Mutations in an antibody Fv modelled against an antitoxin Xre/MbcA/ParS-like domain

The starting design is an antibody Fv that sits against the helices of an antitoxin Xre/MbcA/ParS-like toxin-binding domain-containing protein from Xanthomonadales. All structures and effects described here come from computation, and none has been confirmed by experiment.

Target sequence: MTARTLEAWIVSLATLVTEDAREARRWYRSETIAQLDHTTAHELVQTGRGPAVVLFLLDVLRCELPAAAQAGSPQARMIRTA

Starting design: VH: QVQLVQSGAEVKKPGSSVKVSCKASGGSIRDAITSWVRQAPGQGLEWMGWIFLIFGLENYAQKFQGRVIITADESSNTAYMELNSLKSEDTAVYYCAKQDVLALIISPRDGTDALDIWGQGTMVTVSS VL: DIVLTQTPLSLPVSLGDQASISCRSSQSLLGRNGNNFLHWYLQKPGQSPKLLIYKASNRFSGVPDRFSGSGSGTDFTLKISRVEAEDLGVYFCSQTLYGFITTFGAGTKLELK

Computed backbone of the complex, before any changes:
Amino acid sequence: MTARTLEAWIVSLATLVTEDAREARRWYRSETIAQLDHTTAHELVQTGRGPAVVLFLLDVLRCELPAAAQAGSPQARMIRTA
Amino acid sequence: QVQLVQSGAEVKKPGSSVKVSCKASGGSIRDAITSWVRQAPGQGLEWMGWIFLIFGLENYAQKFQGRVIITADESSNTAYMELNSLKSEDTAVYYCAKQDVLALIISPRDGTDALDIWGQGTMVTVSS
Amino acid sequence: DIVLTQTPLSLPVSLGDQASISCRSSQSLLGRNGNNFLHWYLQKPGQSPKLLIYKASNRFSGVPDRFSGSGSGTDFTLKISRVEAEDLGVYFCSQTLYGFITTFGAGTKLELK
């Protein structure tokens, strides 16, 4: 999968969390993810770890968001790690 | 309805490798997580790992890390599990099973999250 | 690793009995959205496992309503209100809380007395 294709998936998944595509893109570039070594999604994609961001967002979507989800950054809806 | 059909039984010698196939019909393997689970005779279920082809993701149980390789071929709609350096304790039925990822993408909060479709199993016997 | 402990390991019954199987998790399977990522499977003799209950209490398609799941957090129960011959086999609990990493309980064999 290309870096561009993976970015599109990540931004699309993040947009389901934020319910705001502009906020999802800002998050992608600028917000660090504590669960992923305090690294931005963009940096993770550029260093070959983009798939870990996808898995993180899928965990947020299925574990953290209610059926009538309120918008927010993916980190604010963090999945607890064991 | 999705179905998973696995390759036939195999008899292997210790130290060799086995590659089991899992062909999907009625749905695309691309949009699913395909997991591999084994069961030694008279014993319970042991998860080995999965592949999520659409994202190029794979994950392996720690016990099998370094010995198992899970792959998939979208053009043949087939997943594969290869187990290397076989030992007698690897004698088991090997299952593929899938989760419907399309429901995850469209409505991620409403998916089953579970292994809802299973292959028929492939017996692998490792003996001298 | 999340460990699932099933009790009992063997459950002898007569047809028509109620049956109850327990699964305990080493850590909570409750997501912040209220879902419990605990599932139940039945493996009938000579067959592949089949999904019965997903997310603790949801019956999968085609599963009779005599099967019910309950519990939250670390303690879960599968109940069969009236055991039928087709219900005999081994029941496994399973979890998928993080990363779709799957753990299984050791199984509970439901068998005739």

Numbering is sequential along each chain. H: and L: mark the binder's heavy and light chains, and unprefixed residues belong to the target.

In CDR-H2, H:Trp50, H:Phe52, H:Ile54, H:Phe55 and H:Leu57 cover a hydrophobic surface formed by Trp9, Leu13, Pro51, Val54, Leu55 and Leu58. Nearby, Arg62 forms a salt bridge with H:Asp113 of CDR-H3 and hydrogen bonds with the backbone of CDR-L3, while CDR-L1 meets Cys63 and Glu64. Each mutant is made from, and compared with, the best design so far, called the incumbent.

Mutating H:Phe55 to Val and L:Arg32 to His is predicted to diminish binding. The phenylalanine lies against Trp9, Leu13 and Val54, whereas the smaller valine gives up Leu13 and touches Pro51. In CDR-L1, histidine loses the arginine's salt bridge to Glu64 and its backbone hydrogen bond with Cys63, and only grazes that stretch. H:Arg109 also leaves Ala67. Either mutation could be responsible.

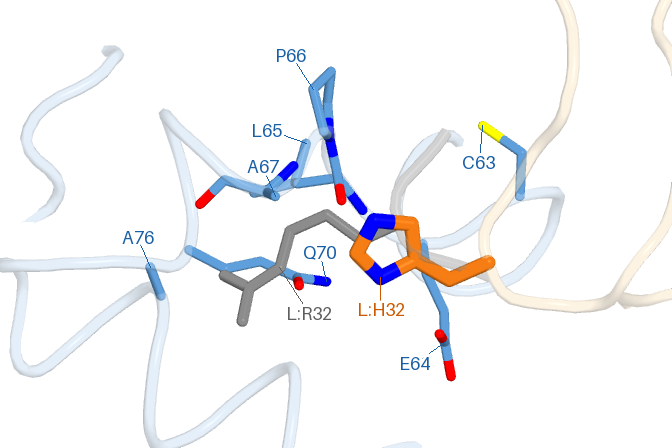
L:Arg32 to His near Cys63, Glu64, Leu65 and Pro66, with the old side chain in gray, the new one in orange and target residues in blue. Only one of the repeated predictions is pictured each time, with dashes for its possible hydrogen bonds; some don't hold up in repeat predictions, and the text doesn't count them.

For H:Phe55 to Thr alone, the predicted effect is negative. Threonine keeps Trp9 but loses Leu13 and Val54, suggesting that a short, partly polar side chain covers this hydrophobic patch poorly. Farther away, L:Tyr98 gains Leu65, but the L:Arg32 salt bridge, the backbone bond between L:Asn33 and Cys63, and the H:Arg109 contact with Ala67 all disappear.

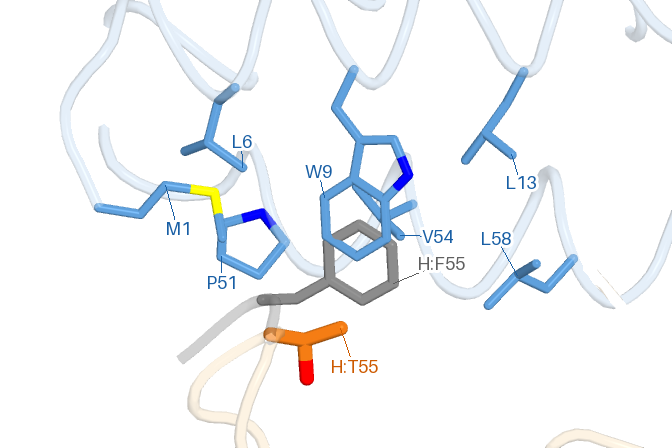
H:Phe55 to Thr, shown with Trp9, Leu13, Val54 and neighboring target residues.

The pairing of H:Arg109 to Val with H:Asp113 to Tyr, both in CDR-H3, is computed to be unfavorable. Valine preserves the contact with Ala67. Tyrosine still rests against Arg62 but has no charge with which to form a salt bridge. That loss is the likelier cause, although this mutant does not separate the mutations.

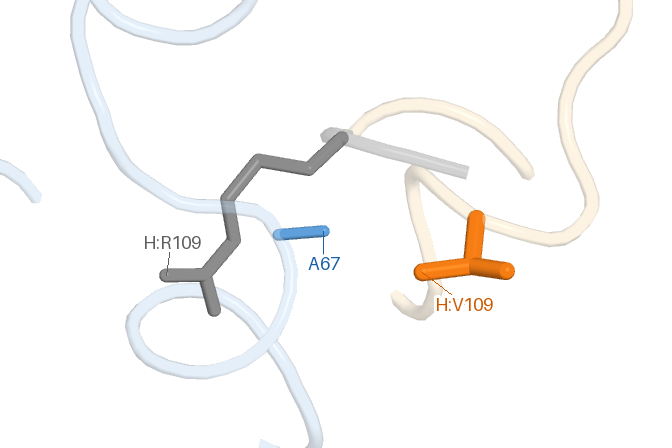
H:Arg109 to Val beside Ala67, with the old binder laid onto the new pose.

Changing H:Arg109 to Gly and L:Gly99 to Asp is predicted to boost binding. Glycine gives up Ala67 and only brushes Leu61, Arg62 and Pro66. In CDR-L3, aspartate retains the backbone hydrogen bond to Asp59 and adds contact with Leu55, though it brings a negative charge close to Asp59. The added contact or a more flexible CDR-H3 may outweigh that repulsion. Both mutations enter the incumbent.

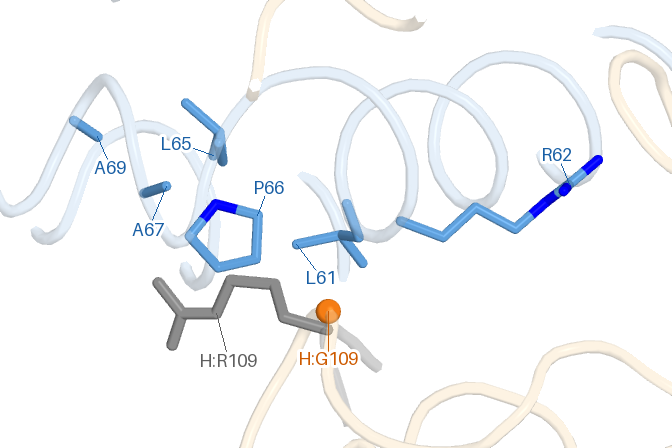
H:Arg109 to Gly, shown with Leu61, Arg62, Pro66 and Ala67.

With L:Thr96 to Tyr and L:Phe100 to Ala, predicted binding is essentially unchanged. The Fv, however, adopts a different pose. Tyrosine meets Leu55 in place of the backbone bond to Arg62, and alanine lies by Pro51 and Ala52, whereas phenylalanine touched Leu58 and Arg62. The result therefore says little about whether these CDR-L3 residues are dispensable in the original pose. The incumbent stays.

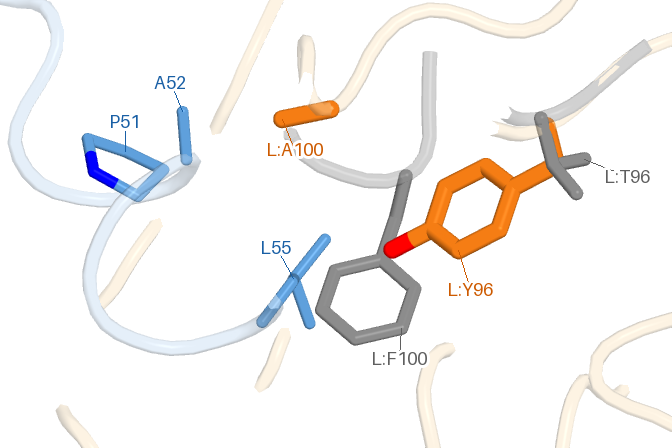
L:Phe100 to Ala and L:Thr96 to Tyr near Pro51, Ala52 and Leu55, with the old binder laid onto the new pose.

Mutating H:Leu57 to Pro and H:Asp113 to Ile is predicted to diminish binding sharply. In the incumbent, the leucine covers Pro51, Val54 and Leu55, and the aspartate pairs with Arg62. The mutant cannot be placed reliably on the target, so its contacts are unknown. Proline may distort CDR-H2, and isoleucine cannot balance the arginine's charge.

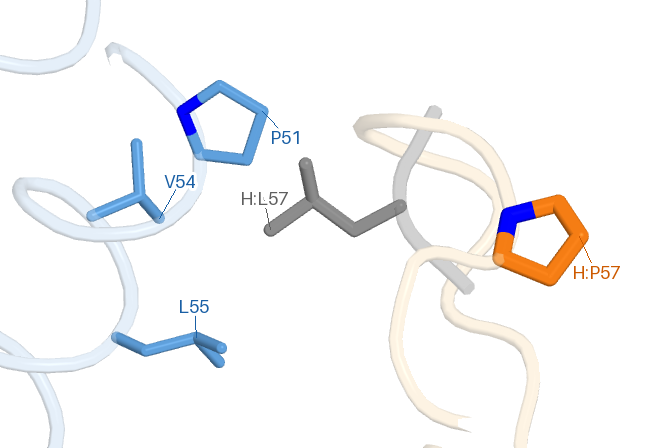
H:Leu57 to Pro near Pro51, Val54 and Leu55, with the mutant laid onto the earlier design's pose.

The single mutation H:Ile54 to Leu is computed to be favorable. Both isomers touch Trp9, and the contact changes occur elsewhere: H:Leu104 gains Leu58, H:Asp110 gains Ala67 and L:Phe100 gains Leu55, while H:Phe55 loses Leu13. Moving the branch point away from the backbone may let the Fv settle more closely on the helices. This mutant becomes the incumbent.

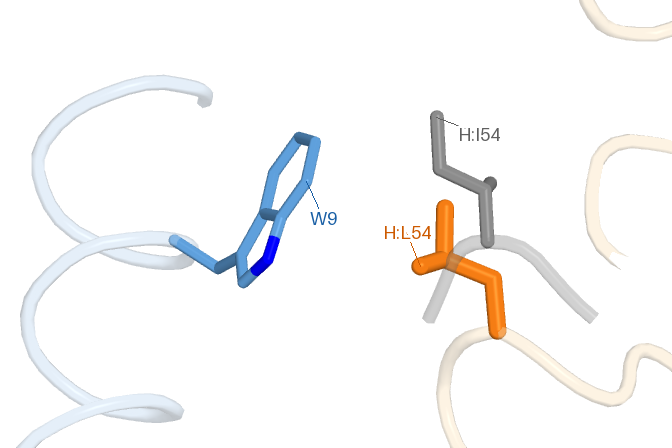
H:Ile54 to Leu beside Trp9.

Combining H:Leu104 to Ile with L:Leu97 to Ala has a neutral predicted effect. In CDR-H3, leucine reaches Leu58, Leu61 and Arg62, but isoleucine keeps only Arg62. Alanine loses the backbone bond to Arg62, and H:Gly109 loses one with Leu61. A new contact between H:Ile105 and Leu13 may compensate. Neither mutation is kept.

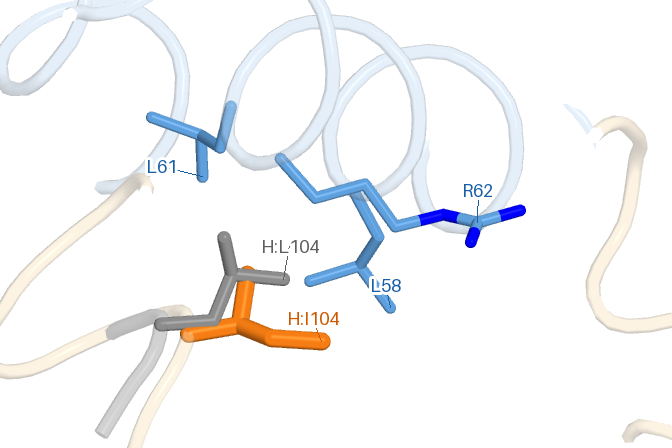
H:Leu104 to Ile, shown with Leu58, Leu61 and Arg62.

For H:Val101 to Pro together with L:Arg32 to Ser, the predicted effect is positive. The valine has no stable target contact and proline only skims Leu58, so it may act by shaping CDR-H3. Consistent with this, H:Ile105 gains Trp9 and Leu13, although H:Phe52 loses Leu58. Serine keeps the backbone bond with Cys63 and adds a side-chain hydrogen bond to that residue's backbone. It gives up the Glu64 salt bridge, which thus appears dispensable here, and removes a positive charge near Arg80. Both mutations are carried forward, with their separate contributions unresolved.

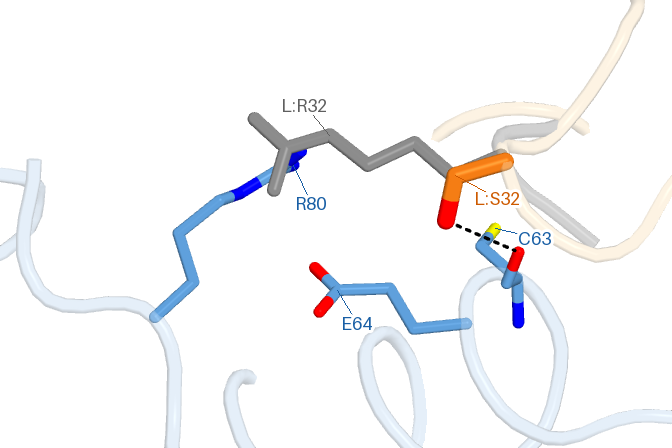
L:Arg32 to Ser, shown with Cys63, Glu64 and Arg80.

On its own, H:Asp113 to Asn is computed to be strongly unfavorable. The salt bridge to Arg62 is no longer possible, and no dependable pose emerges. Asparagine is almost the same size as aspartate but neutral, which points to charge as the essential property. The earlier losses in mutants carrying tyrosine or isoleucine here fit that reading.

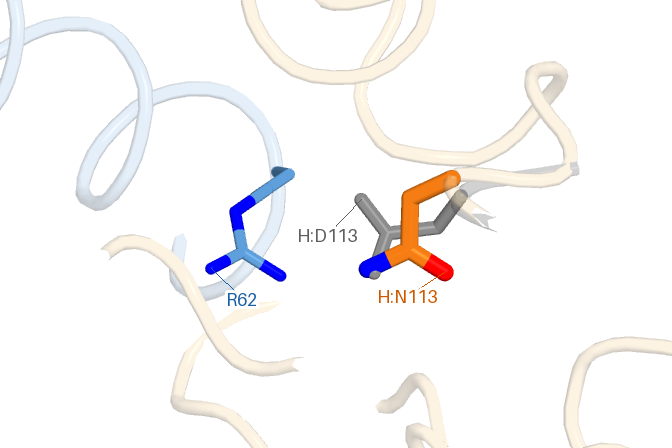
H:Asp113 to Asn beside Arg62, with the mutant laid onto the earlier design's pose.

Changing H:Gly109 to Ile and L:Phe37 to Trp is predicted to diminish binding. Glycine lightly touches Leu61 and the loop from Leu65 to Ala67, whereas isoleucine makes no lasting contact. In CDR-L1, tryptophan keeps Arg62 but loses Cys63. CDR-H3 also loosens, as H:Leu104 leaves Leu58, H:Ile105 leaves Trp9 and H:Pro108 leaves Leu61. Added bulk at either site may displace this loop.

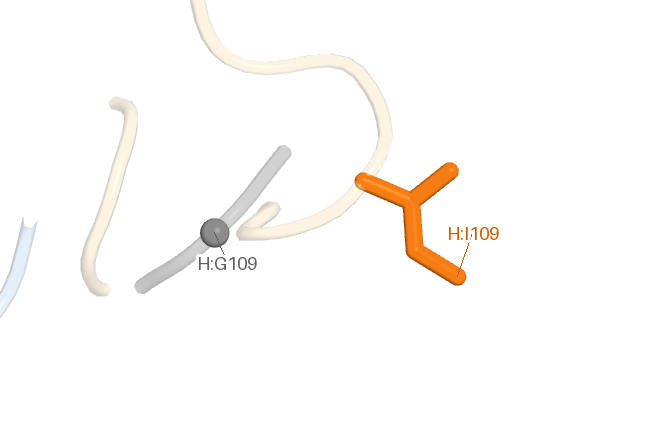
H:Gly109 to Ile, with the old binder laid onto the new pose and no target residue close enough to be drawn.

The combination of L:Phe37 to Asn and L:Leu97 to Met is computed to be about neutral. Asparagine has only slight contact with Arg62 and Cys63, where the ring rested. Methionine preserves the bond to Arg62, as expected for a backbone interaction. H:Pro108 loses Leu65, H:Asp110 loses Ala67 and L:Asn33 loses a bond to Cys63, so the contacts do not explain the lack of a penalty. The incumbent is retained.

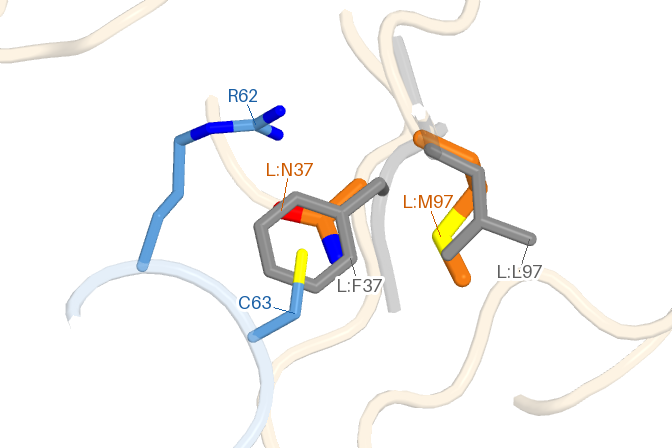
L:Leu97 to Met and L:Phe37 to Asn beside Arg62 and Cys63.

Mutating L:Ser32 to Lys leaves predicted binding about level. The backbone bond with Cys63 persists, while serine's side-chain bond is exchanged for contact with Glu64 and a hydrogen bond to the backbone of Ala82. The trade appears even, and restoring a positive charge brings no evident benefit. Serine remains.

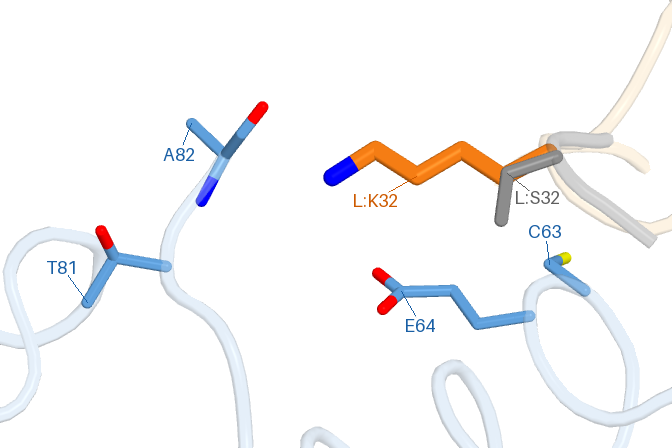
L:Ser32 to Lys, shown with Cys63, Glu64, Thr81 and Ala82.

For H:Phe55 to Ile with L:Leu97 to Val, the predicted effect is negative. Phenylalanine now spans Met1, Trp9 and Val54, and isoleucine keeps only Val54 while adding Pro51. Valine maintains the backbone bond to Arg62. Given the results with valine and threonine at H:55, loss of the aromatic ring is the more plausible cause.

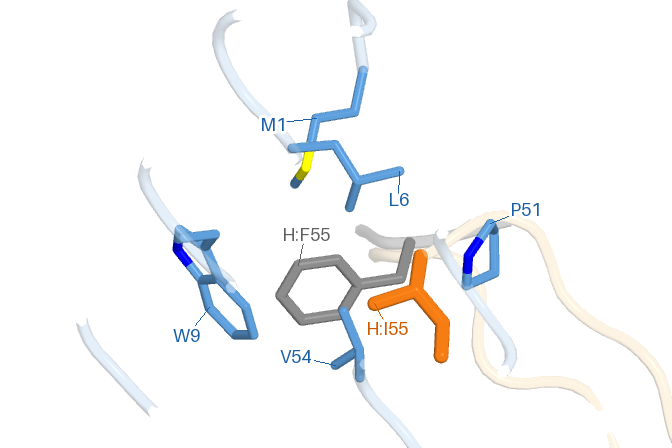
H:Phe55 to Ile, shown with Met1, Trp9, Pro51 and Val54.

Changing H:Thr112 to Pro and L:Thr96 to Asn is predicted to boost binding. Neither residue at H:112 holds a contact with the target, and asparagine makes the same backbone bond to Arg62 as threonine, so the contacts do not account for the gain. Proline might steady CDR-H3 next to H:Asp113, but its effect is not isolated. Both mutations are kept.

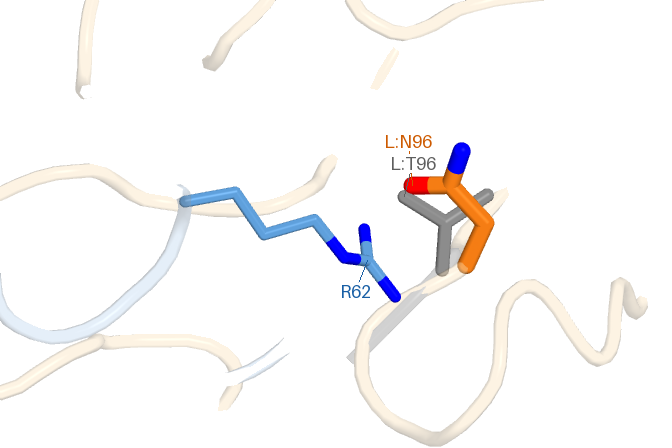
L:Thr96 to Asn beside Arg62.

This incumbent is the best design overall, with a confidently modelled interface and predicted binding far better than at the start. It carries H:Ile54 to Leu, H:Val101 to Pro, H:Arg109 to Gly, H:Thr112 to Pro, L:Arg32 to Ser, L:Thr96 to Asn and L:Gly99 to Asp.

Final design: VH: QVQLVQSGAEVKKPGSSVKVSCKASGGSIRDAITSWVRQAPGQGLEWMGWIFLLFGLENYAQKFQGRVIITADESSNTAYMELNSLKSEDTAVYYCAKQDPLALIISPGDGPDALDIWGQGTMVTVSS VL: DIVLTQTPLSLPVSLGDQASISCRSSQSLLGSNGNNFLHWYLQKPGQSPKLLIYKASNRFSGVPDRFSGSGSGTDFTLKISRVEAEDLGVYFCSQNLYDFITTFGAGTKLELK

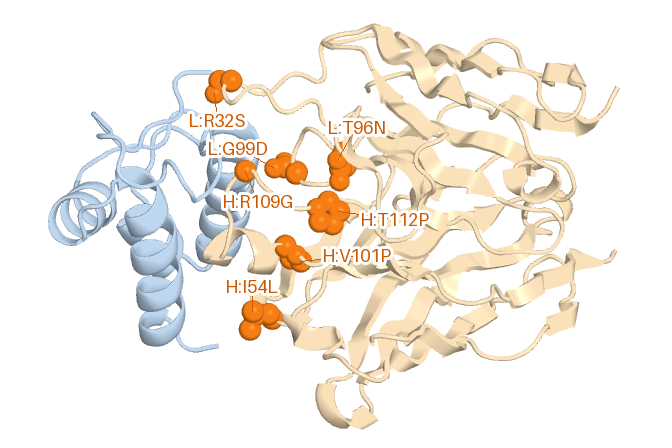
The whole final complex, with the target in pale blue, the binder in pale orange and side chains that differ from the start as orange spheres.

For this target, the predictions favor a negative charge at H:113 facing Arg62, supported by backbone hydrogen bonds from L:96 and L:97, where side-chain identity appears more flexible. They also favor broad hydrophobic cover of the helices: phenylalanine at H:55 and leucine at H:54 against Met1 and Trp9, H:Ile105 against Trp9, Leu13 and Leu16, and H:Leu104 and L:Phe100 against Leu58. Around Cys63, hydrogen bonds from L:Ser32 and L:Asn33 to the target backbone seem to suffice without a salt bridge to Glu64. Glycine at H:109, prolines at H:101 and H:112, and aspartate at L:99 belong to favorable pairs but are untested alone. The predictions argue most clearly against neutralizing H:113 or replacing the ring at H:55 with a smaller branched side chain and, less certainly, against proline at H:57 or added bulk at H:109 and L:37.